# Editing a minibinder against an Aureimonas HTH luxR-type domain-containing protein

The target is an HTH luxR-type domain-containing protein from Aureimonas, possibly just one domain of it.

Target sequence: MRKNLIPVLLQEHAAGQLDSLENIHRIGSKLALEESAHHNLWITDTSPADPLDFRSLGSVETMDVRGSLARLRDYPDQPFIRRDVIRPMLHVMANRTPTVFHLKATIQDHVAVYDKLIIQVGSYNVTLVQAYLVLRVFTEEQLAPREEQLLDLLASGYSAKEIGLLTKVSFRTVETQIAQLREKIGARNTAHAAAIGTARRLTRTNGERPDRAAGGGRGGT

Starting binder sequence: MTREQLKAFMVVLMRRFAIEKDADDIDREDLEFAVIQFYLTDGSGTVDELMDIAEEVLEEWREANR

Co-folded model of the target and the binder:
Amino acid sequence: MRKNLIPVLLQEHAAGQLDSLENIHRIGSKLALEESAHHNLWITDTSPADPLDFRSLGSVETMDVRGSLARLRDYPDQPFIRRDVIRPMLHVMANRTPTVFHLKATIQDHVAVYDKLIIQVGSYNVTLVQAYLVLRVFTEEQLAPREEQLLDLLASGYSAKEIGLLTKVSFRTVETQIAQLREKIGARNTAHAAAIGTARRLTRTNGERPDRAAGGGRGGT
Amino acid sequence: MTREQLKAFMVVLMRRFAIEKDADDIDREDLEFAVIQFYLTDGSGTVDELMDIAEEVLEEWREANR
Repeated sequence: MRKNLIPVLLQEHAAGQLDSLENIHRIGSKLALEESAHHNLWITDTSPADPLDFRSLGSVETMDVRGSLARLRDYPDQPFIRRDVIRPMLHVMANRTPTVFHLKATIQDHVAVYDKLIIQVGSYNVTLVQAYLVLRVFTEEQLAPREEQLLDLLASGYSAKEIGLLTKVSFRTVETQIAQLREKIGARNTAHAAAIGTARRLTRTNGERPDRAAGGGRGGT
Repeated sequence: MTREQLKAFMVVLMRRFAIEKDADDIDREDLEFAVIQFYLTDGSGTVDELMDIAEEVLEEWREANR
């Protein structure tokens, strides 16, 4: 189980420890020593009037490497930036209350499920991202019809024996087919393959094409 | 950002795996997680570019440990 750093960062904020860029960097560096790869702490300069001119200062670990600040307008996935970066920042800036957002995003051929804690301190936006799941989504062109059928049945919770009965294929053959499917899609086990199948099913149901940016022109319906 | 700057960021991010895993135990899902985690916070570069860089960093790390 990965450590949940959201309460830790909230406690530091409540104790007044996030009161300057220097202190934010010190606290973030201390947390980085206790973190796994599933957390990232990010700082954004929100002093410009236009949110697209906000500048990423980078993560606490990477601030020395950036060399120059990137404005949010310069990022390639603008629908993602506007919906999943700017919009939550503006909400927290307006209500002045640290807020946790529970988010899902489609990023090219991946679906990510994550929490984002946002704290506004003066003109600095401090963001902690904690990702739970990152799952690849395969297109119809990448899977043979039998592979798609297997993935769909696994996503529905069927066992190899049940799949064999349903598709009139021997149990031993189904096991071999599942093993080959797992190797093709990079699944560590059958449960992981089922999760990939579920993500694919949900992506196709909610959007007709997985390459469409989340939130771009689809808001309000 | 230049590719060199993105690689420097990726080296820093990938060091977190060294706390948890040997270089030979890092698989593609781990790299995908790191790349998407970086993208969720910064968004610089593309996922494909970041994956190429992450694989390069991992290979260099594996060579250093042989």

All structures and binding outcomes here are computed predictions, with none measured in the laboratory.

Trial 1. With F33L, L40I and V47I, the design ranks about level with the start, which remains the incumbent. On binder helix 2, L33 keeps the target's H38 and V134 but loses A131, Y132 and L133. I40 keeps target Y114 and trades F80, I107 and A112 for V129. On helix 3, I47 adds target I107 to its contact with Q108. These conservative swaps rearrange the hydrophobic contacts to little net effect.

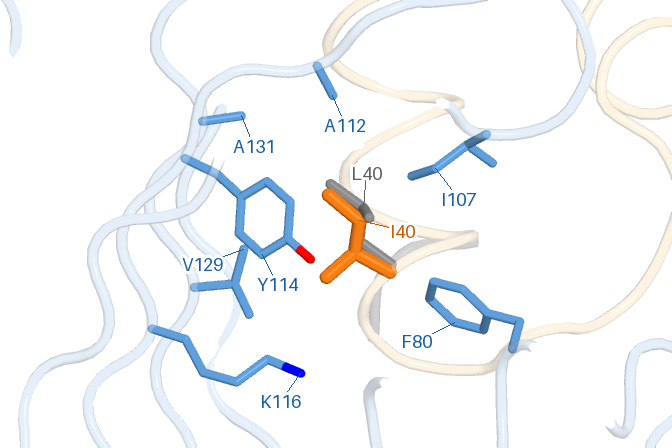
L40I near target F80, I107, Y114 and V129, with the old side chain gray, the new one orange and target residues blue. Throughout, dashed lines are the polar contacts of just the one model drawn; the discussion ignores those that don't recur across predictions.

Trial 2. E29F, I36A and D48E leave the ranking essentially unchanged, and the incumbent stays. F29 gives up a salt bridge to target R188 but lies against both R188 and H192. A36 is too short for target I107 and H110, retaining only V134, although binder V47 picks up I107. Position 48 only grazes target Q108 with either acid. Gains and losses may be cancelling.

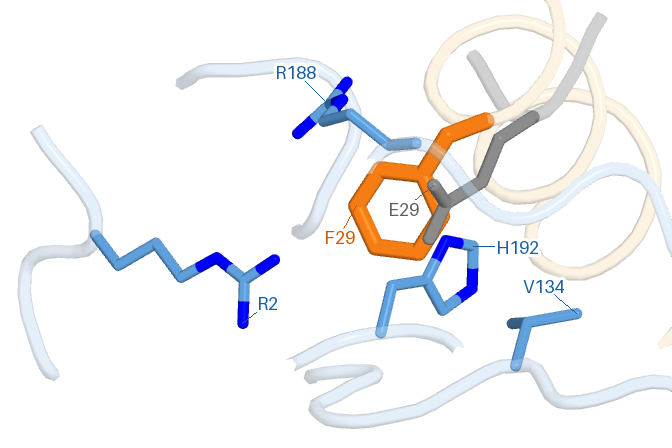
E29F with target V134, R188 and H192.

Trial 3. E32D and F33M give a better predicted binder, which becomes the incumbent. The shorter acid at 32 still rests against target H110 and now hydrogen-bonds to it. M33 keeps the phenylalanine's contacts with target H38, A131, L133 and V134, losing only Y132, and binder R16 gains contact with target E35. The new hydrogen bond is a plausible reason for the gain, but the edits are not separated.

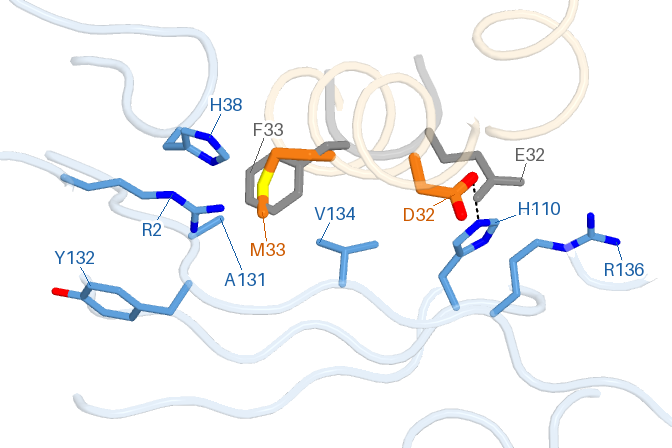
F33M and E32D with target H38, H110, A131 and V134.

Trial 4. The design ranks worse with V12A, D32Q and D42S, so they are dropped. Q32 loses the hydrogen bond to target H110 and hardly reaches that ring. On helix 1, A12 leaves target E61 and merely brushes T62, while loop residue 42 stays against target W42. The loss at H110 fits a preference for a short acid there, though the other edits may contribute.

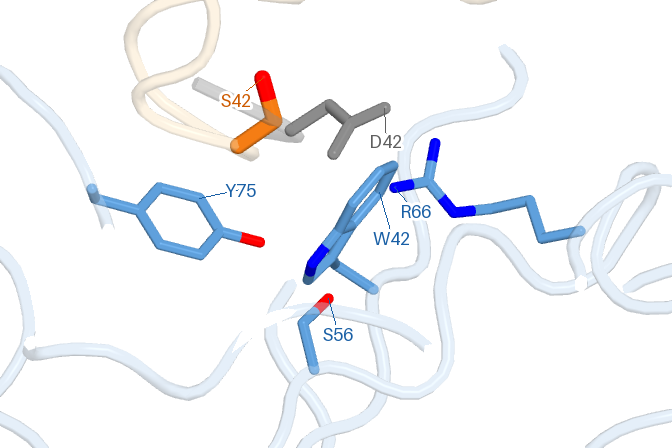
D42S with target W42, S56, R66 and Y75.

Trial 5. F9N, Q37L and T41S rank better and are carried forward. On helix 1, F9 simply leaned on target T62, whereas N9 hydrogen-bonds to T62 and to both side chain and backbone of S59, and also touches W42. A small amide seems well matched to these hydroxyls. L37 forfeits a hydrogen bond to the backbone of target V129 but keeps its contacts with H38, H39 and V129 and adds N40. S41 preserves the threonine's hydrogen bond to target N40.

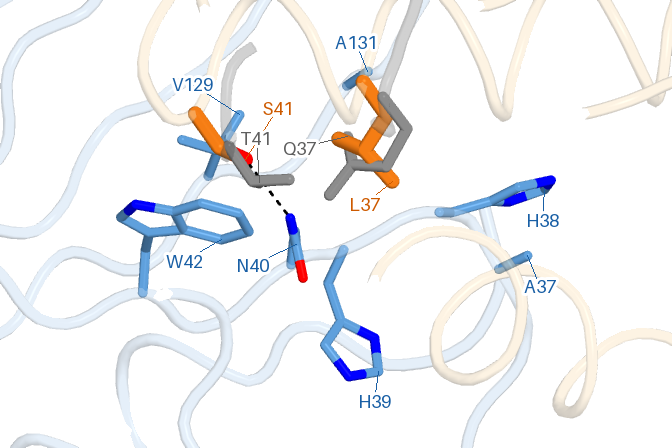
Q37L and T41S with target H38, H39, N40, W42 and V129.

Trial 6. Combining N9D, L13K and D32T makes a far poorer predicted binder, and the incumbent stands. D9 forms a salt bridge with target R66 but loses the hydrogen bonds to S59 and T62; unlike asparagine, a carboxylate cannot donate to a backbone carbonyl. T32 touches target H110 without bonding to it. K13, where leucine lay against target N40, adds hydrogen bonds to N40 and S59 and a salt bridge to E61. The new interactions apparently cannot make up for those lost.

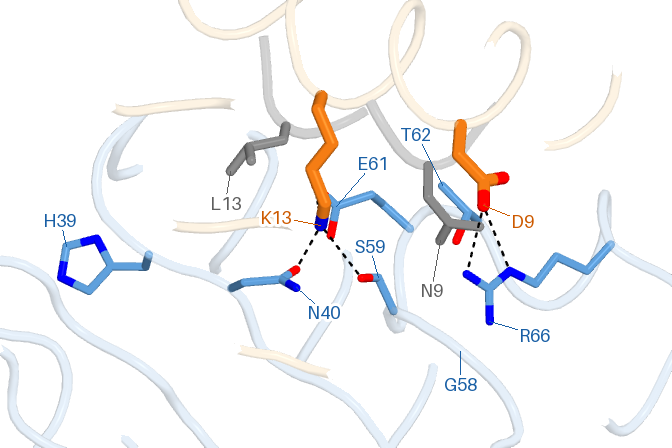
N9D and L13K with target N40, S59, E61, T62 and R66.

Trial 7. After L13R and Y39W the design ranks much as before, and neither edit is kept. R13 gains a salt bridge to target E61 and a hydrogen bond to the H39 backbone. W39 covers target D77, F80 and I107 as tyrosine did, but lacks the hydrogen bond to D77. The binder also shifts, and its N9 loses target W42 and the S59 backbone, which may offset what the arginine adds.

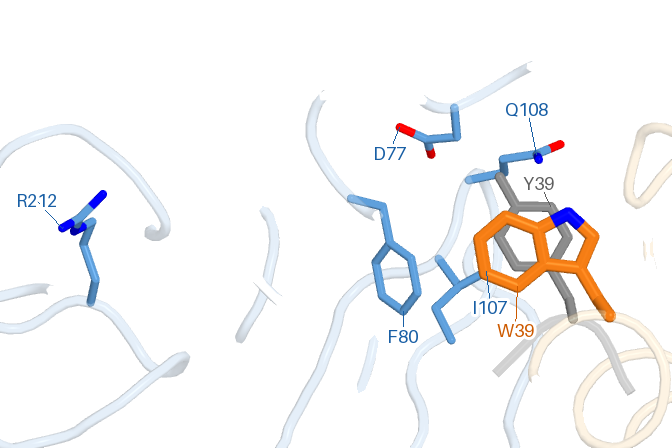
Y39W with target D77, F80, I107 and Q108.

Trial 8. Q5S, R16A and I19A make a comparable predicted binder, leaving the incumbent in place. S5 loses a hydrogen bond to the backbone of target S68, and A19 gives up only glancing contacts. A16 stays beside target S36 and A37 but loses the hydrogen bond to the H39 backbone and the salt bridge to E61. Binder R15 now pairs with target E61, which may explain why removing so well-connected an arginine is tolerated.

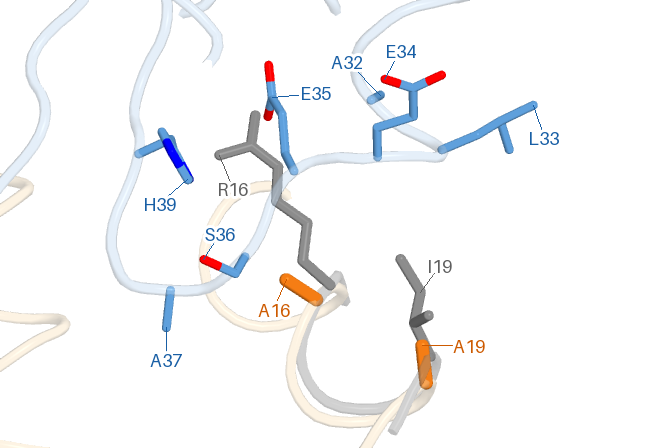
R16A and I19A with target A32, L33, S36, A37 and H39.

Trial 9. The loop edits D42G and G45A yield a better predicted binder and a new incumbent. D42 had hydrogen-bonded to target W42, S56 and Y75; G42 has only faint contact with Y75, F80, I81 and V85. Position 45 skims target P76 before and after. The contacts do not explain the gain. Perhaps glycine eases the turn out of helix 2, or avoids burying a charge near hydrophobic residues.

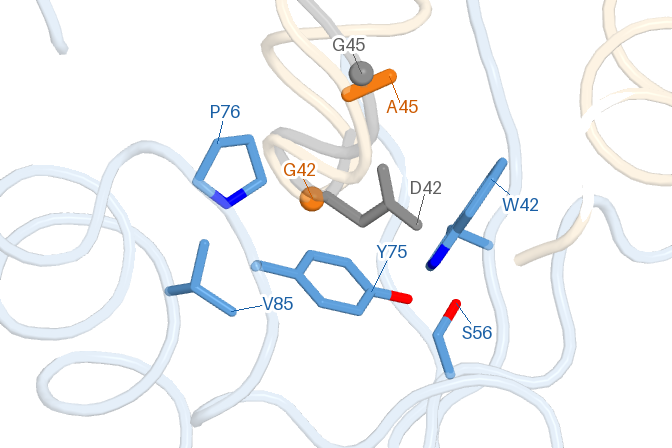
D42G and G45A with target W42, Y75, P76 and V85.

Trial 10. L6I, I19R and M33A together rank worse and are set aside. Position 6 has no lasting contact with the target either way, and R19 gains a hydrogen bond to the backbone of target A32. A33 withdraws from target H38 and A131 and scarcely reaches V134, while binder L37 also loses A131. Thinner coverage of this patch could matter here, but the trial cannot assign the loss to one edit.

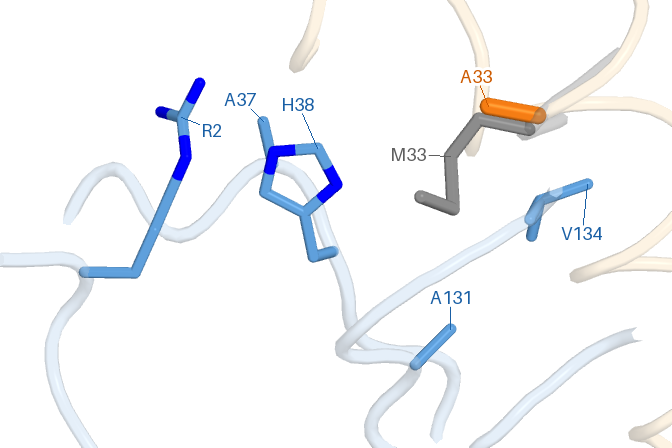
M33A with target A37, H38, A131 and V134.

Trial 11. With V12A, I19R and S44P the design ranks better and takes over as incumbent. P44 adds target W42 to the serine's contact with Y75; proline sits well against aromatic rings and may stiffen the loop. R19, replacing a marginal isoleucine, lies along target L33 and hydrogen-bonds to its backbone. A12 keeps target E61 but loses T62. V12A and I19R each appeared in a poorer design earlier, so proline is a tempting explanation, though an unproven one.

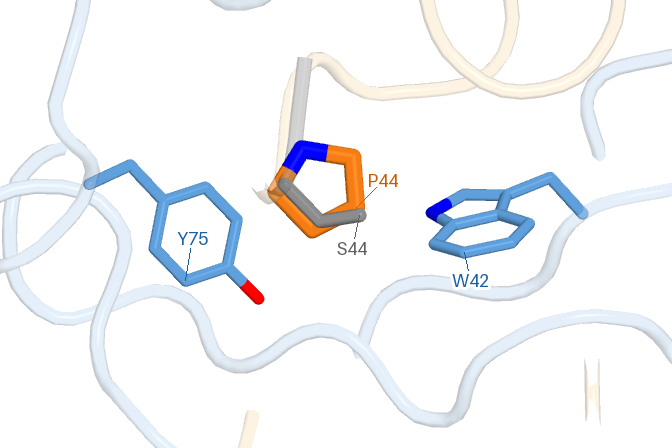
S44P with target W42 and Y75.

Trial 12. A far poorer predicted binder results from R16L, E20D and A45K, and all are discarded. L16 touches target S36 and A37 but cannot bond to the H39 backbone or pair with E61. D20 stays clear of the target, and K45 only brushes P76. Elsewhere, binder M1 and P44 lose target W42, and binder I36 loses target I107. Since alanine was tolerated at 16, losing arginine is not a sufficient explanation. This time no substitute salt bridge appears, and the wider loosening may count too.

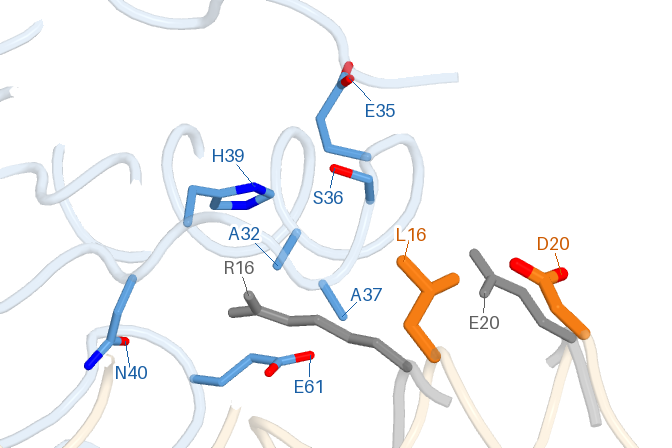
R16L and E20D with target S36, A37, H39 and E61.

Trial 13. M33F and D48Q rank about the same as the incumbent, which is retained. The restored phenylalanine covers target H38, A131 and V134 like methionine and also reaches R2. Q48 remains on the fringe of target Q108. Extra bulk at 33 seems to buy little, which hints that E32D mattered more in trial 3.

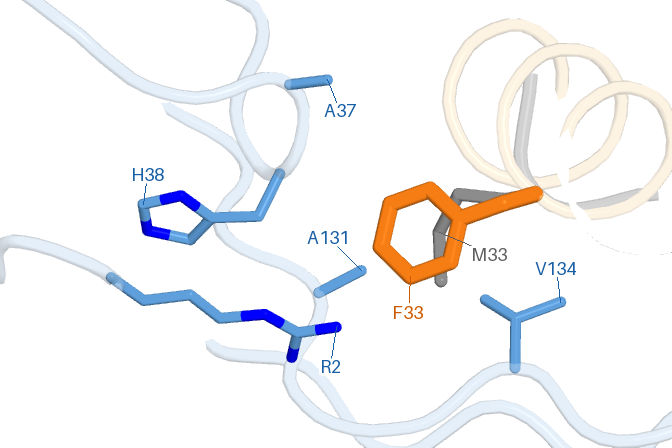
M33F with target R2, H38, A131 and V134.

Trial 14. F17Y, I36V and P44I produce a poorer predicted binder, so the incumbent holds. Y17 loses the phenylalanine's contact with target A37 and finds no regular partner. V36 keeps target H110 and V134 but falls short of I107. I44 touches target W42 and Y75 as proline did, without constraining the backbone as much. Alanine at 36 was tolerated in trial 2, so the shorter side chain alone is a doubtful explanation.

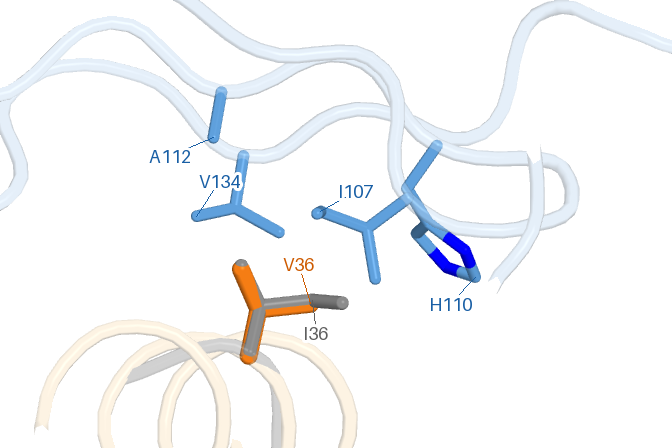
I36V with target I107, H110, A112 and V134.

Trial 15. The design ranks better with M33A, M51F and V57I, and becomes the incumbent. A33 keeps only target V134. On helix 3, F51 comes lightly up to target Q108 and H110, which methionine did not, while position 57 stays off the interface. Binder R16 gains target A32 and another hydrogen bond to H39, and binder F17 now meets target H38. M33A also featured in the poorer design of trial 10, so its effect may depend on context; here, helix 1 may be settling against the surface methionine vacates.

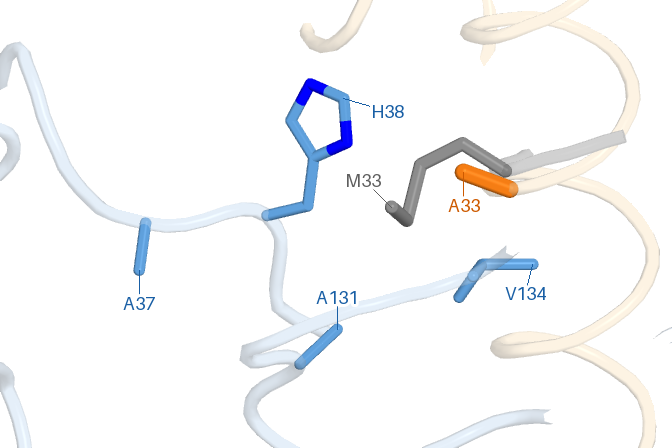
M33A with target A37, H38, A131 and V134.

This last design is the best overall and a far better predicted binder than the start, with a confidently modelled interface. It carries the edits of trials 3, 5, 9, 11 and 15.

Final binder sequence: MTREQLKANMVALMRRFAREKDADDIDREDLDAAVILFYLSGGPATVDELFDIAEEILEEWREANR

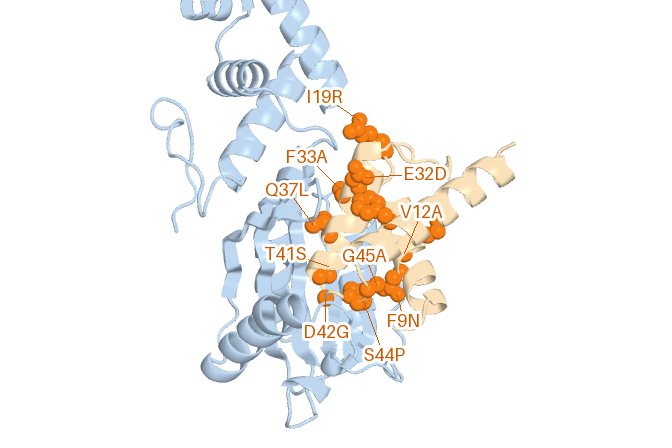
The final complex, with the target pale blue, the binder pale orange and side chains that differ from the start as orange spheres.

Although no edit was tested alone, the predictions favor a hydrophobic face on binder helix 2. Its I36, L37, Y39 and L40 cover target H38, H39, F80, I107, Y114, V129 and V134, with binder V47 joining at I107. Position 33 need not be large, but alanine fares well there in only one of two settings.

Around that face, they favor short, well-placed polar side chains: asparagine at binder position 9 for target S59 and T62, aspartate at 32 for target H110, and a small hydroxyl at 41 for target N40. Binder R16 engages target H39 and E61, and a positive charge near E61 seems useful even when a neighbor supplies it. Bonds from binder E29, Y39 and D48 to target R188, D77 and Q108, respectively, complete the interface but appear replaceable. In the loop near target W42 and Y75, the predictions favor glycine at 42 and proline at 44.

They discourage combinations that break the hydrogen bonds from binder positions 9 and 32, or that leave target E61 unpaired while loosening contact with W42. New salt bridges or larger side chains do not, by themselves, promise better predicted binding.